# A nanobody against a bacterial HicB-like antitoxin

The binder covers the edge of a small β-sheet and the neighbouring helix on its target, a bacterial HicB-like antitoxin domain protein. This surface has a hydrophobic middle bordered by acidic side chains.

Target sequence: MSTFAIIVERAEDGGYGAWSPDLPGCVALGDTPEETLQEMRQAIQGHLDVMRERGEPLPSPRTVIATTVDAA

Starting nanobody (VHH): EVQLVESGGRLVRTGGSLRLSCAASGFTFSDYELGWFRQAPGKEREVVAAISKSSSTTWHADFVKGRFTISRDNAKNTVYLQMNSLKPEDTAVYYCAAASPSRYLNVYNPDNYWGQGTQVTVSS

Structure prediction before any mutation:
Amino acid sequence: MSTFAIIVERAEDGGYGAWSPDLPGCVALGDTPEETLQEMRQAIQGHLDVMRERGEPLPSPRTVIATTVDAA
Amino acid sequence: EVQLVESGGRLVRTGGSLRLSCAASGFTFSDYELGWFRQAPGKEREVVAAISKSSSTTWHADFVKGRFTISRDNAKNTVYLQMNSLKPEDTAVYYCAAASPSRYLNVYNPDNYWGQGTQVTVSS
């Protein structure tokens, strides 16, 4: 089982966008962080399904954790 | 019939600017998320920027932040990519894409609509 990191960002204009360091051809947009995360999960699964169907090597994701710390 | 037609790609010098356009027809443009992707020879197609249905949310990949801006004009059924401070690394075929009722764009989603691409070449 492979795990792909998802980064959800606030957009300048409102809303949210999600991307993955290990899948540069995949993006999702949403109105809340939770919705955006869900859209990105679906996008990643679809992306990998097509790679498998075409016989392309699946990526070995190298990102294990992306997190935040409070700045003082 | 759904069509996305890119235009505006050409040869430009390093540091130059270029605006790409993508004219859409055959669907209710304002109901779709739009994106710009690019593919350099021998590399995977990668997402450059995306914009929500209402234009209220835009996203830009880190490698173009501060240099490229996606926008859309729903009255003209057109999505744009303003490209500033161009570098040779930006040389690629640029594709526009529309996300059929889903809220995500990726290179392999069979429900996305794609244009034919427009070549951008940045010379030193």
């Amino acid at each position: 089982m492979s795990t792909f990191a998802i980064i959800v960002e606030r957009a300048e204009d409102g809303g949210y966008g999600a991307w993955s360091p290990d899948l540069p051809g995949c993006v999702a947009l949403g109105d809340t962080p939770e919705e955006t995360l869900q859209e990105m999960r679906q996008a990643i699964q679809g992306h990998l399904d097509v790679m498998r169907e075409r016989g392309e090597p699946l990526p070995s994701p190298r990102t294990v954790i992306a997190t935040t710390v409070d700045a003082a | 019939e759904v069509q996305l037609v890119e235009s505006g790609g050409r040869l430009v010098r390093t540091g130059g600017s270029l605006r790409l356009s993508c004219a859409a027809s055959g669907f209710t443009f304002s109901d779709y998320e739009l994106g710009w992707f690019r593919q350099a020879p021998g590399k995977e197609r990668e997402v450059v920027a995306a914009i929500s249905k209402s234009s209220s949310t835009t996203w830009h990949a880190d490698f173009v932040k501060g240099r490229f801006t996606i926008s859309r004009d729903n009255a003209k059924n057109t999505v744009y990519l303003q490209m500033n401070s161009l570098k040779p690394e930006d040389t690629a075929v640029y594709y526009c894409a529309a996300a059929s009722p889903s809220r995500y764009l990726n290179v392999y989603n069979p429900d996305n609509y794609w244009g034919q691409g427009t070549q951008v070449t940045v010379s030193s």

All structures and binding outcomes here are computer predictions, not measurements. Numbering runs sequentially along each chain, without an antibody scheme, and residues belong to the binder unless assigned to the target. Each mutant is built from and compared with the reference, the best design so far.

## CDR1, CDR2 and the sheet edge

Binder I51 and S52 graze target L29, while Y104 rests on target A28, Q42 and A43. Is I51T/S52R/Y104H going to bind worse?

Result: Yes, it is predicted to bind worse. No reliable pose emerges, so contacts cannot identify the cause.

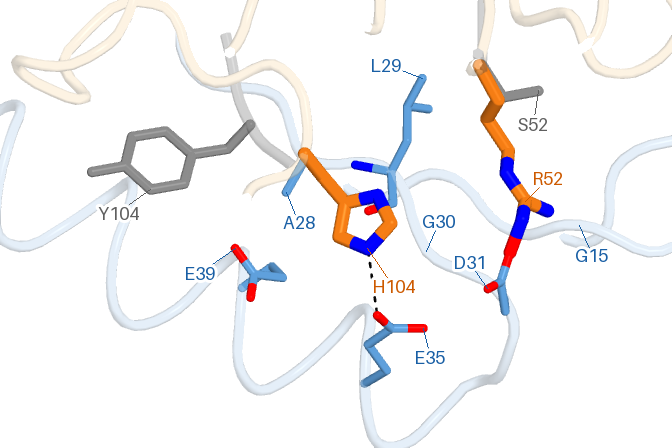
Y104H and S52R near target A28, L29 and E39, with old side chains gray, new ones orange and target residues blue. In every panel, a dashed line is a polar contact in that particular model; the text counts only contacts that most of the models share.

In CDR1, E33 lies against target L29. Would E33I be a step backward?

Result: No, it is a large predicted step forward and becomes the reference. I33 makes no steady contact here, so the gain may come partly from removing a negative charge beside a hydrophobic residue on an acidic surface.

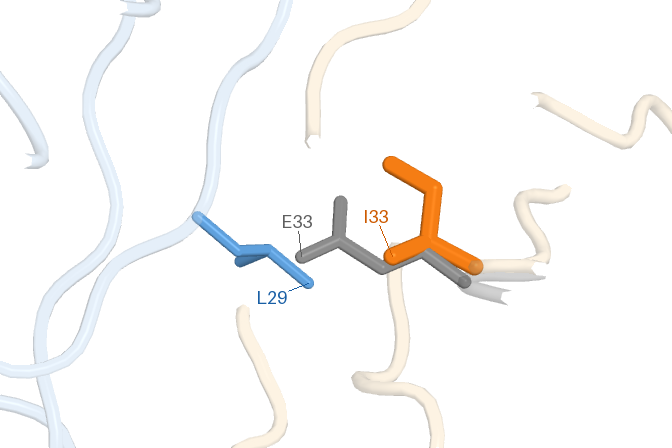
E33I beside target L29.

A50 touches target V27 and L29, and S56 brushes target D13 and G14. W59 hydrogen-bonds to target E9 and covers G17, W19 and V27 there, while Y104 spans the target's strand and helix. How would you characterise the effect of A50I/S56Q/W59F/Y104A?

Result: Strongly unfavourable: predicted binding suffers. The mutant cannot be placed reliably, and shrinking two aromatic contacts while enlarging position 50 may spoil the fit.

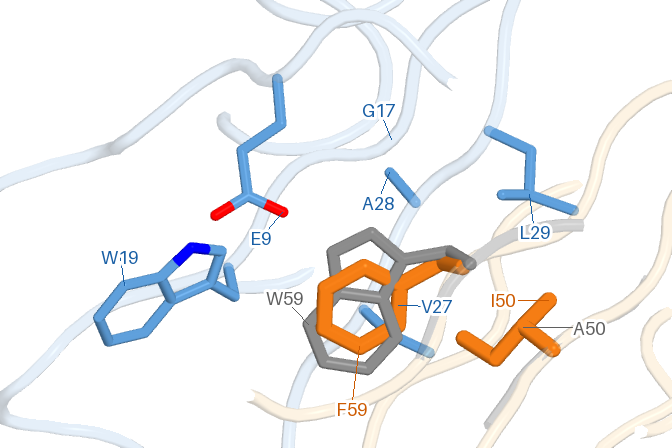
W59F and A50I, laid onto the earlier design's pose, near target E9, W19, V27 and L29.

## Across the strand and helix

T57 contacts target G14 and G15. R103 bonds to the target's L29 backbone and meets its D31, E35 and E39. Y108 covers target H47, V50 and M51, and N112 has no steady partner. Does T57R/R103K/Y108L/N112A bind more tightly than the reference?

Result: Yes, it is predicted to bind more tightly, and all four mutations carry forward. R57 forms salt bridges with target D13 and D31. K103 keeps the backbone bond and the bridge to target E35, L108 covers the same helix patch, and I33 now reaches target L29. The added positive charge plausibly suits the acidic border.

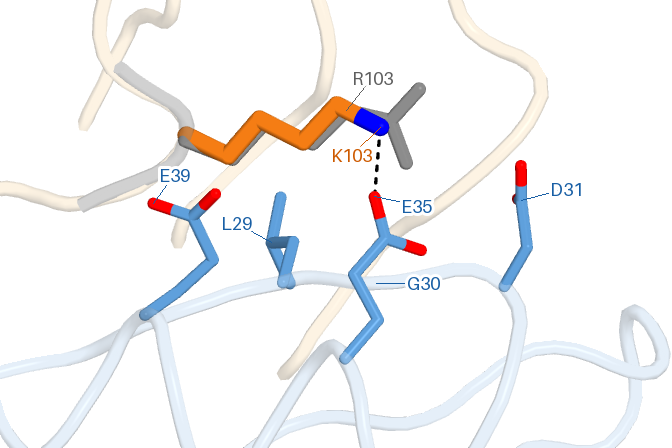
R103K near target L29, D31, E35 and E39.

With I33 resting on target L29, does I33A enhance binding?

Result: No, it greatly reduces predicted binding. A33 has no steady contact, R57 loses its bridge to target D13, and N106 leaves target H47. Alanine is as uncharged as isoleucine, so hydrophobic bulk appears to matter here too.

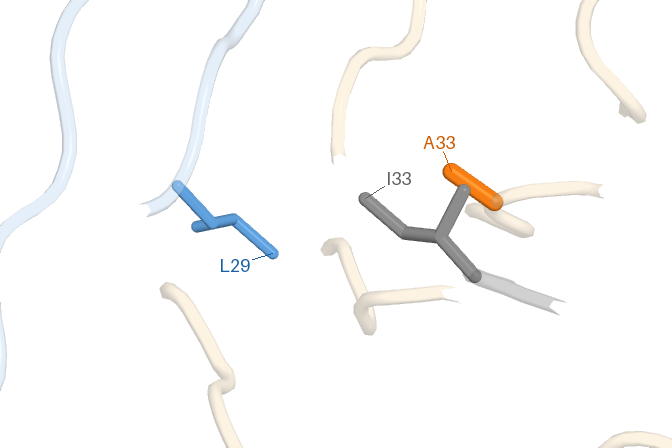
I33A beside target L29.

I33 meets target L29, R57 bridges to target D13 and D31, and Y104 sits between the target's strand and helix. L105 lies on target V27 and pairs with its backbone. Does I33L/R57Q/Y104W/L105N gain or lose affinity?

Result: It loses a great deal of predicted affinity. With four contact residues changed and no dependable pose, the loss cannot be assigned to any one.

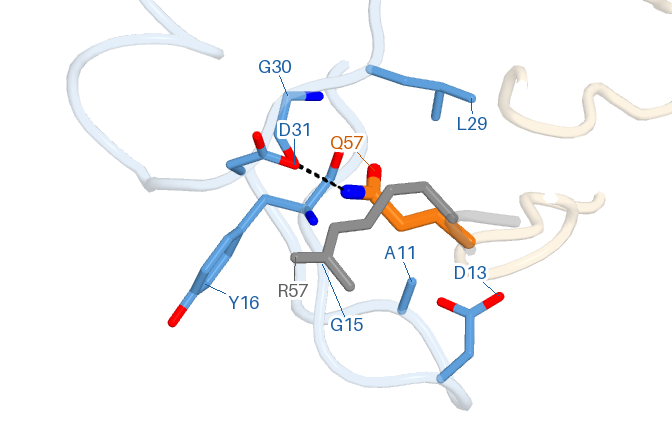
R57Q near target D13, G15, L29 and D31.

W59 covers the target's sheet, while L105 and V107 pair with the backbones of target V27 and G25. Is W59L/L105W/V107S going to bind worse?

Result: Yes, it is predicted to bind far worse. Its placement is uncertain. Backbone hydrogen bonds need close alignment, which the new side chains might disturb.

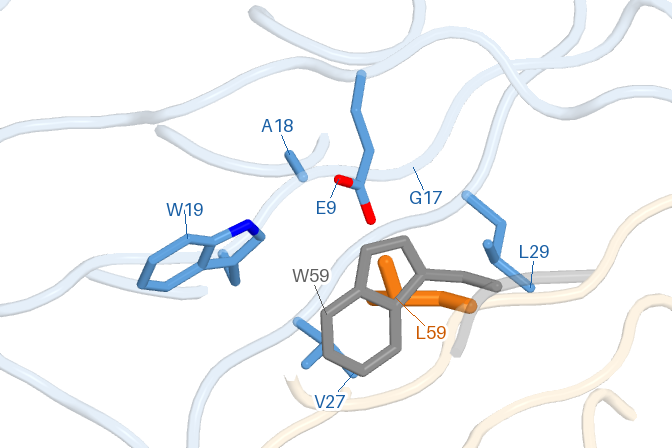
W59L near target E9, G17, W19 and V27.

L108 sits on target H47, V50 and M51. Would restoring tyrosine with L108Y be a step backward?

Result: Yes, predicted binding worsens. Y108 adds contact with target R54 and a hydrogen bond to target E56, but R57 loses its hold on target D13 and L29. The larger ring may shift the binder, so that a local gain costs contacts across the interface.

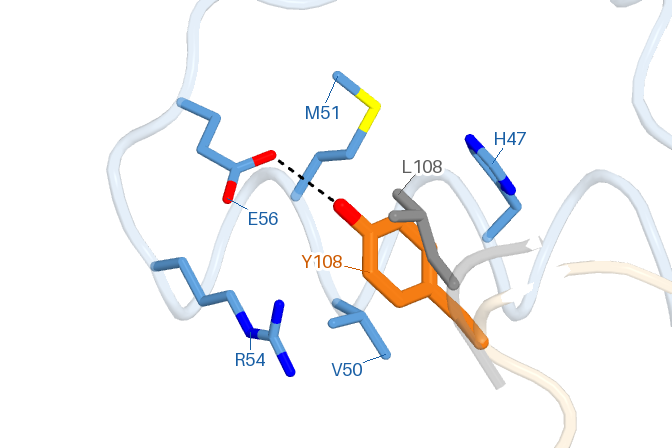
L108Y among target H47, V50, M51, R54 and E56.

A50 touches target V27, and S56 skims target D13. K103 engages target L29, E35 and E39, and L108 covers the helix patch. How would you characterise the effect of A50G/S56A/K103I/L108I?

Result: Very unfavourable: computed binding falls sharply, and no trustworthy pose is found. Isoleucine cannot replace the lysine's salt bridge, which is one possible contributor.

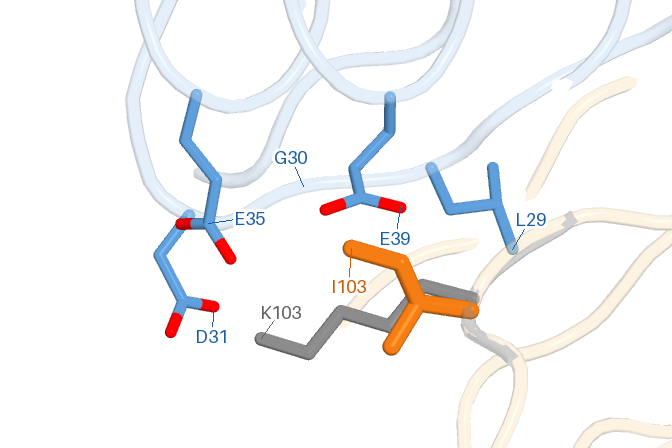
K103I near target L29, D31, E35 and E39.

## CDR3 along the target's strand

S102 has no steady partner. N106 touches target C26 and H47 and bonds to the target's A43 backbone, while V107 pairs with target G25. Does S102V/N106S/V107A bind more tightly than the reference?

Result: Yes, modelled binding is tighter, and this mutant becomes the reference. V102 grazes target E39, S106 hydrogen-bonds to target H47, and A107 keeps the backbone pairing. P110 gains contact with target V50, although R57 loses its bridge to target D13. Smaller side chains at 106 and 107 may help the loop settle, but no mutation is tested alone.

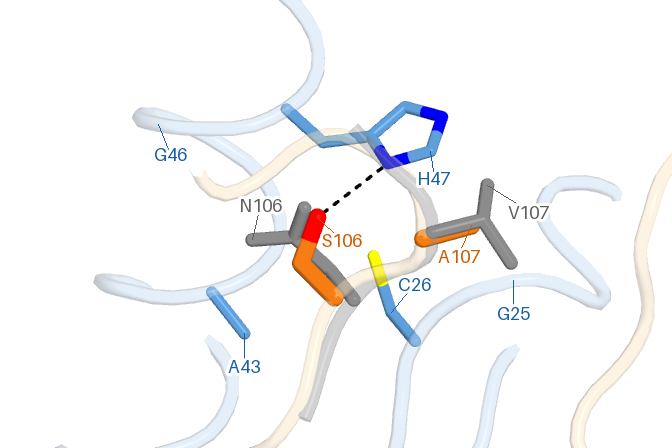
N106S and V107A near target G25, C26, A43 and H47.

S56 and V102 only brush target D13 and E39, respectively, and A107 lies against target G25. Does S56K/V102Y/A107E enhance binding?

Result: No, predicted binding is much reduced. E107 keeps the backbone bond and Y102 finds no steady partner, so the contacts explain little. Placing a glutamate close against the target without a countercharge could be costly.

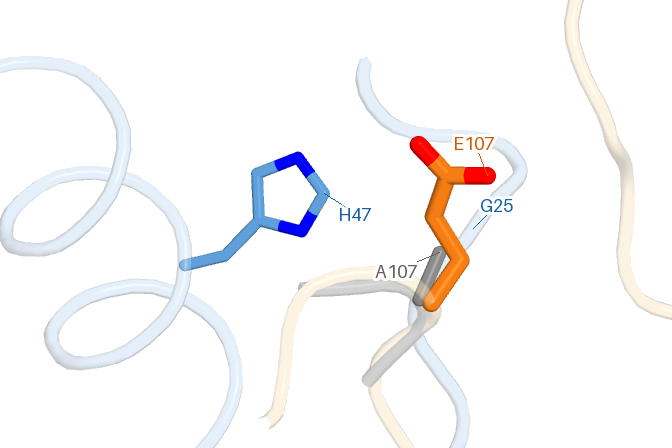
A107E near target G25 and H47.

S52 skims target L29. R57 lies on target G14 and G15 and bridges to its D31, while Y104 covers target A28, Q42 and A43. Does S52W/R57Q/Y104T gain or lose affinity?

Result: It loses predicted affinity. W52 adds no firm contact, Q57 lacks the salt bridge, and T104 touches target E39 in place of Q42. K103 also shifts toward target D31. Losing both a charge and an aromatic ring may account for the decline.

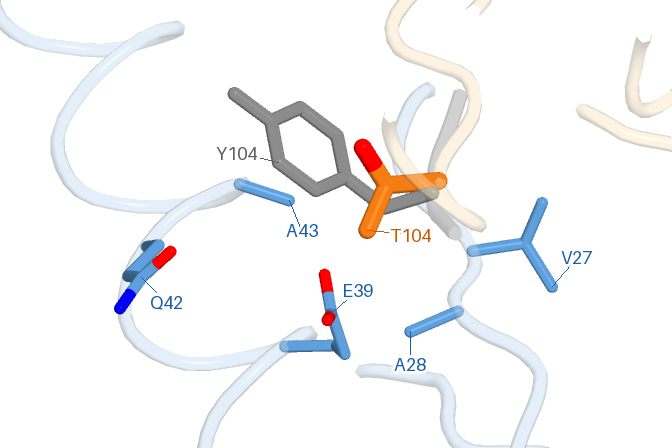
Y104T near target A28, E39, Q42 and A43.

S56 brushes target D13, L105 pairs with target V27, S106 bonds to target H47, and P110 touches target V50. Is S56R/L105F/S106N/P110M going to bind worse?

Result: Yes, it is expected to bind far worse. F105 keeps the pairing and N106 recovers its earlier contacts, but M110 leaves target V50 and I33 leaves target L29. Replacing a rigid proline while adding bulk may reshape the loop.

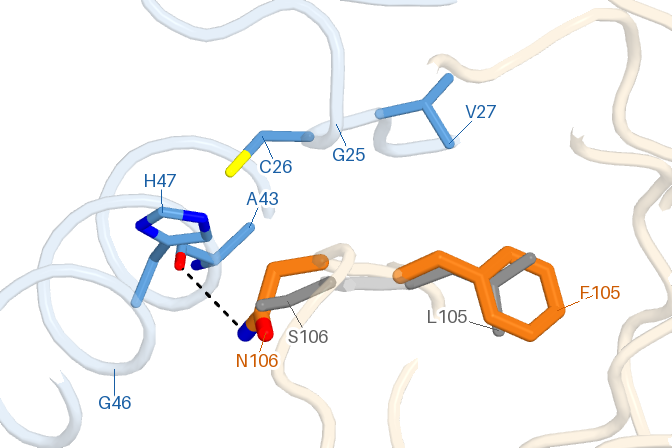
S106N and L105F near target C26, V27, A43 and H47.

## CDR2, the acidic border and the sheet face

K53 and S100 have no steady target contact, and S56 just reaches target D13. Would K53R/S56I/S100G be a step backward?

Result: No, the prediction is more like standing still, and the reference stays. R57 regains its bridge to target D13, but the mutated residues remain peripheral, which probably explains the indifference.

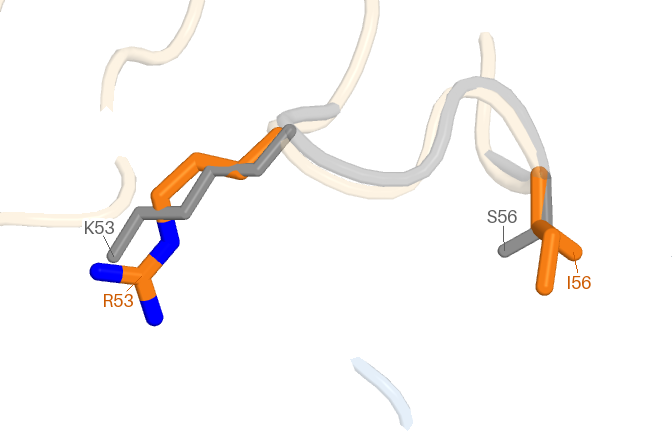
S56I and K53R, with no target residue close enough to draw.

R57 bridges to target D31, V102 grazes target E39, and Y104 rests on target A28, Q42 and A43. How would you characterise the effect of R57K/V102L/Y104K?

Result: Strongly unfavourable: modelled binding suffers. Yet K57 keeps the bridge, and K104 adds a salt bridge to target E39 and a hydrogen bond to target Q42. These contacts do not explain the loss. Perhaps an aromatic ring suits the target's two alanines better than a charge that must shed water.

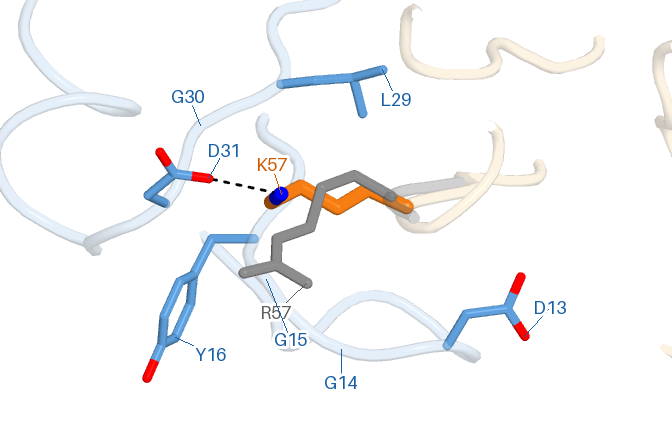
R57K near target G14, G15, G30 and D31.

Beside R57 and its bridge to target D31, T58 hydrogen-bonds to target D13. A107 pairs with target G25. Does R57N/T58V/A107S bind more tightly than the reference?

Result: No, predicted binding is essentially unchanged, and the reference stays. V58 loses the hydrogen bond, while S107 keeps its pairing. N57 bonds to the backbones of target Y16 and G30, and K103 takes over the bridge to target D31, which may compensate for the missing arginine.

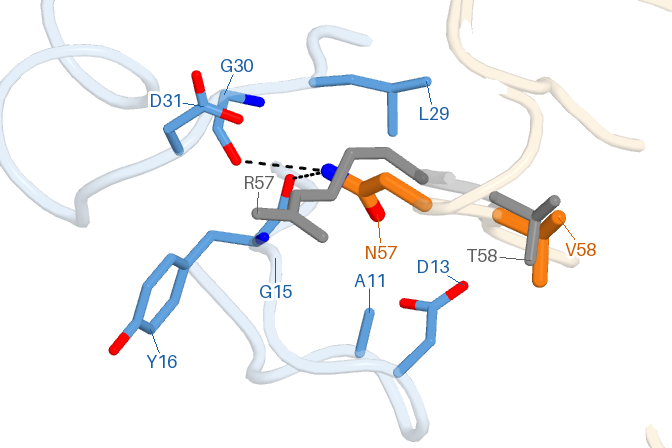
R57N and T58V near target D13, Y16, G30 and D31.

T58 bonds to target D13, W59 contacts target E9, G17, W19 and V27, and L108 covers the helix patch. Does T58K/W59K/L108K enhance binding?

Result: No, computed binding is about the same, and the mutations are not kept. K58 makes only light contact. K59 bridges to target E9, and K108 to target E56, despite nearing the target's positive R54. Their long carbon chains preserve much of the packing, so gains and losses probably cancel.

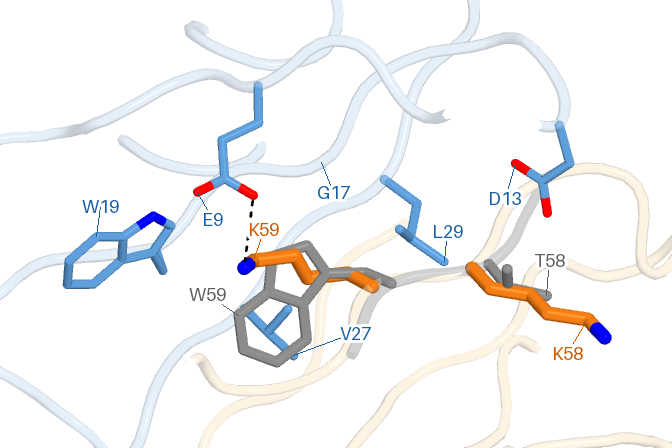
W59K and T58K near target E9, D13, W19 and V27.

The small A50 sits against target V27 and L29. Does A50F gain or lose affinity?

Result: It loses predicted affinity heavily. F50 adds contact with target A28, but I33 no longer rests on target L29, nor L105 on target V27. The ring probably crowds its neighbours off the strand.

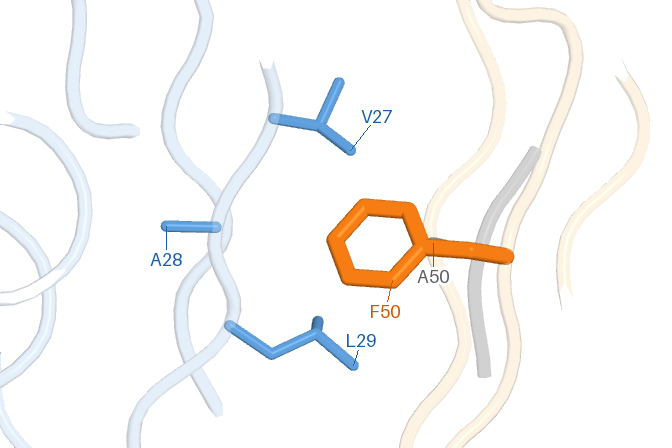
A50F against target V27, A28 and L29.

## The whole interface

The best design carries E33I/T57R/S102V/R103K/N106S/V107A/Y108L/N112A. It is predicted to bind far better than the start, with a confidently modelled interface.

Final sequence: EVQLVESGGRLVRTGGSLRLSCAASGFTFSDYILGWFRQAPGKEREVVAAISKSSSRTWHADFVKGRFTISRDNAKNTVYLQMNSLKPEDTAVYYCAAASPVKYLSALNPDAYWGQGTQVTVSS

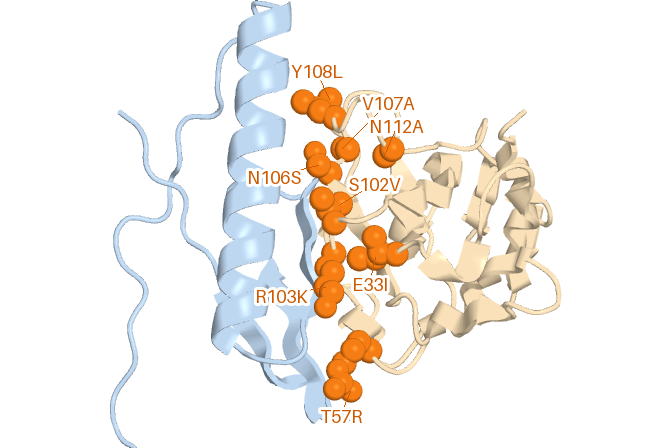
The final complex, with the target pale blue, the binder pale orange and side chains that differ from the start as orange spheres.

The predictions favor a binder whose CDR3 follows the target's exposed backbone, with positions 103, 105 and 107 pairing with target L29, V27 and G25. Around this pairing, single mutations give the clearest guidance on size: isoleucine over glutamate or alanine at 33, alanine over phenylalanine at 50, and leucine over tyrosine at 108.

Combined mutations suggest the rest less firmly. They favor a positive side chain at 103 facing target E35, tyrosine at 104, leucine at 105, and small uncharged residues at 106 and 107. Every mutant that replaces Y104 or L105 is predicted to bind worse, although neither is changed alone. The borders appear more tolerant: position 57 can use arginine or asparagine, and 59 and 108 can accept lysines that keep much of the packing and reach a target acid.

The predictions argue against bulk at 50, an acid at 33 and possibly 107, and any new contact that displaces the binder's existing ones.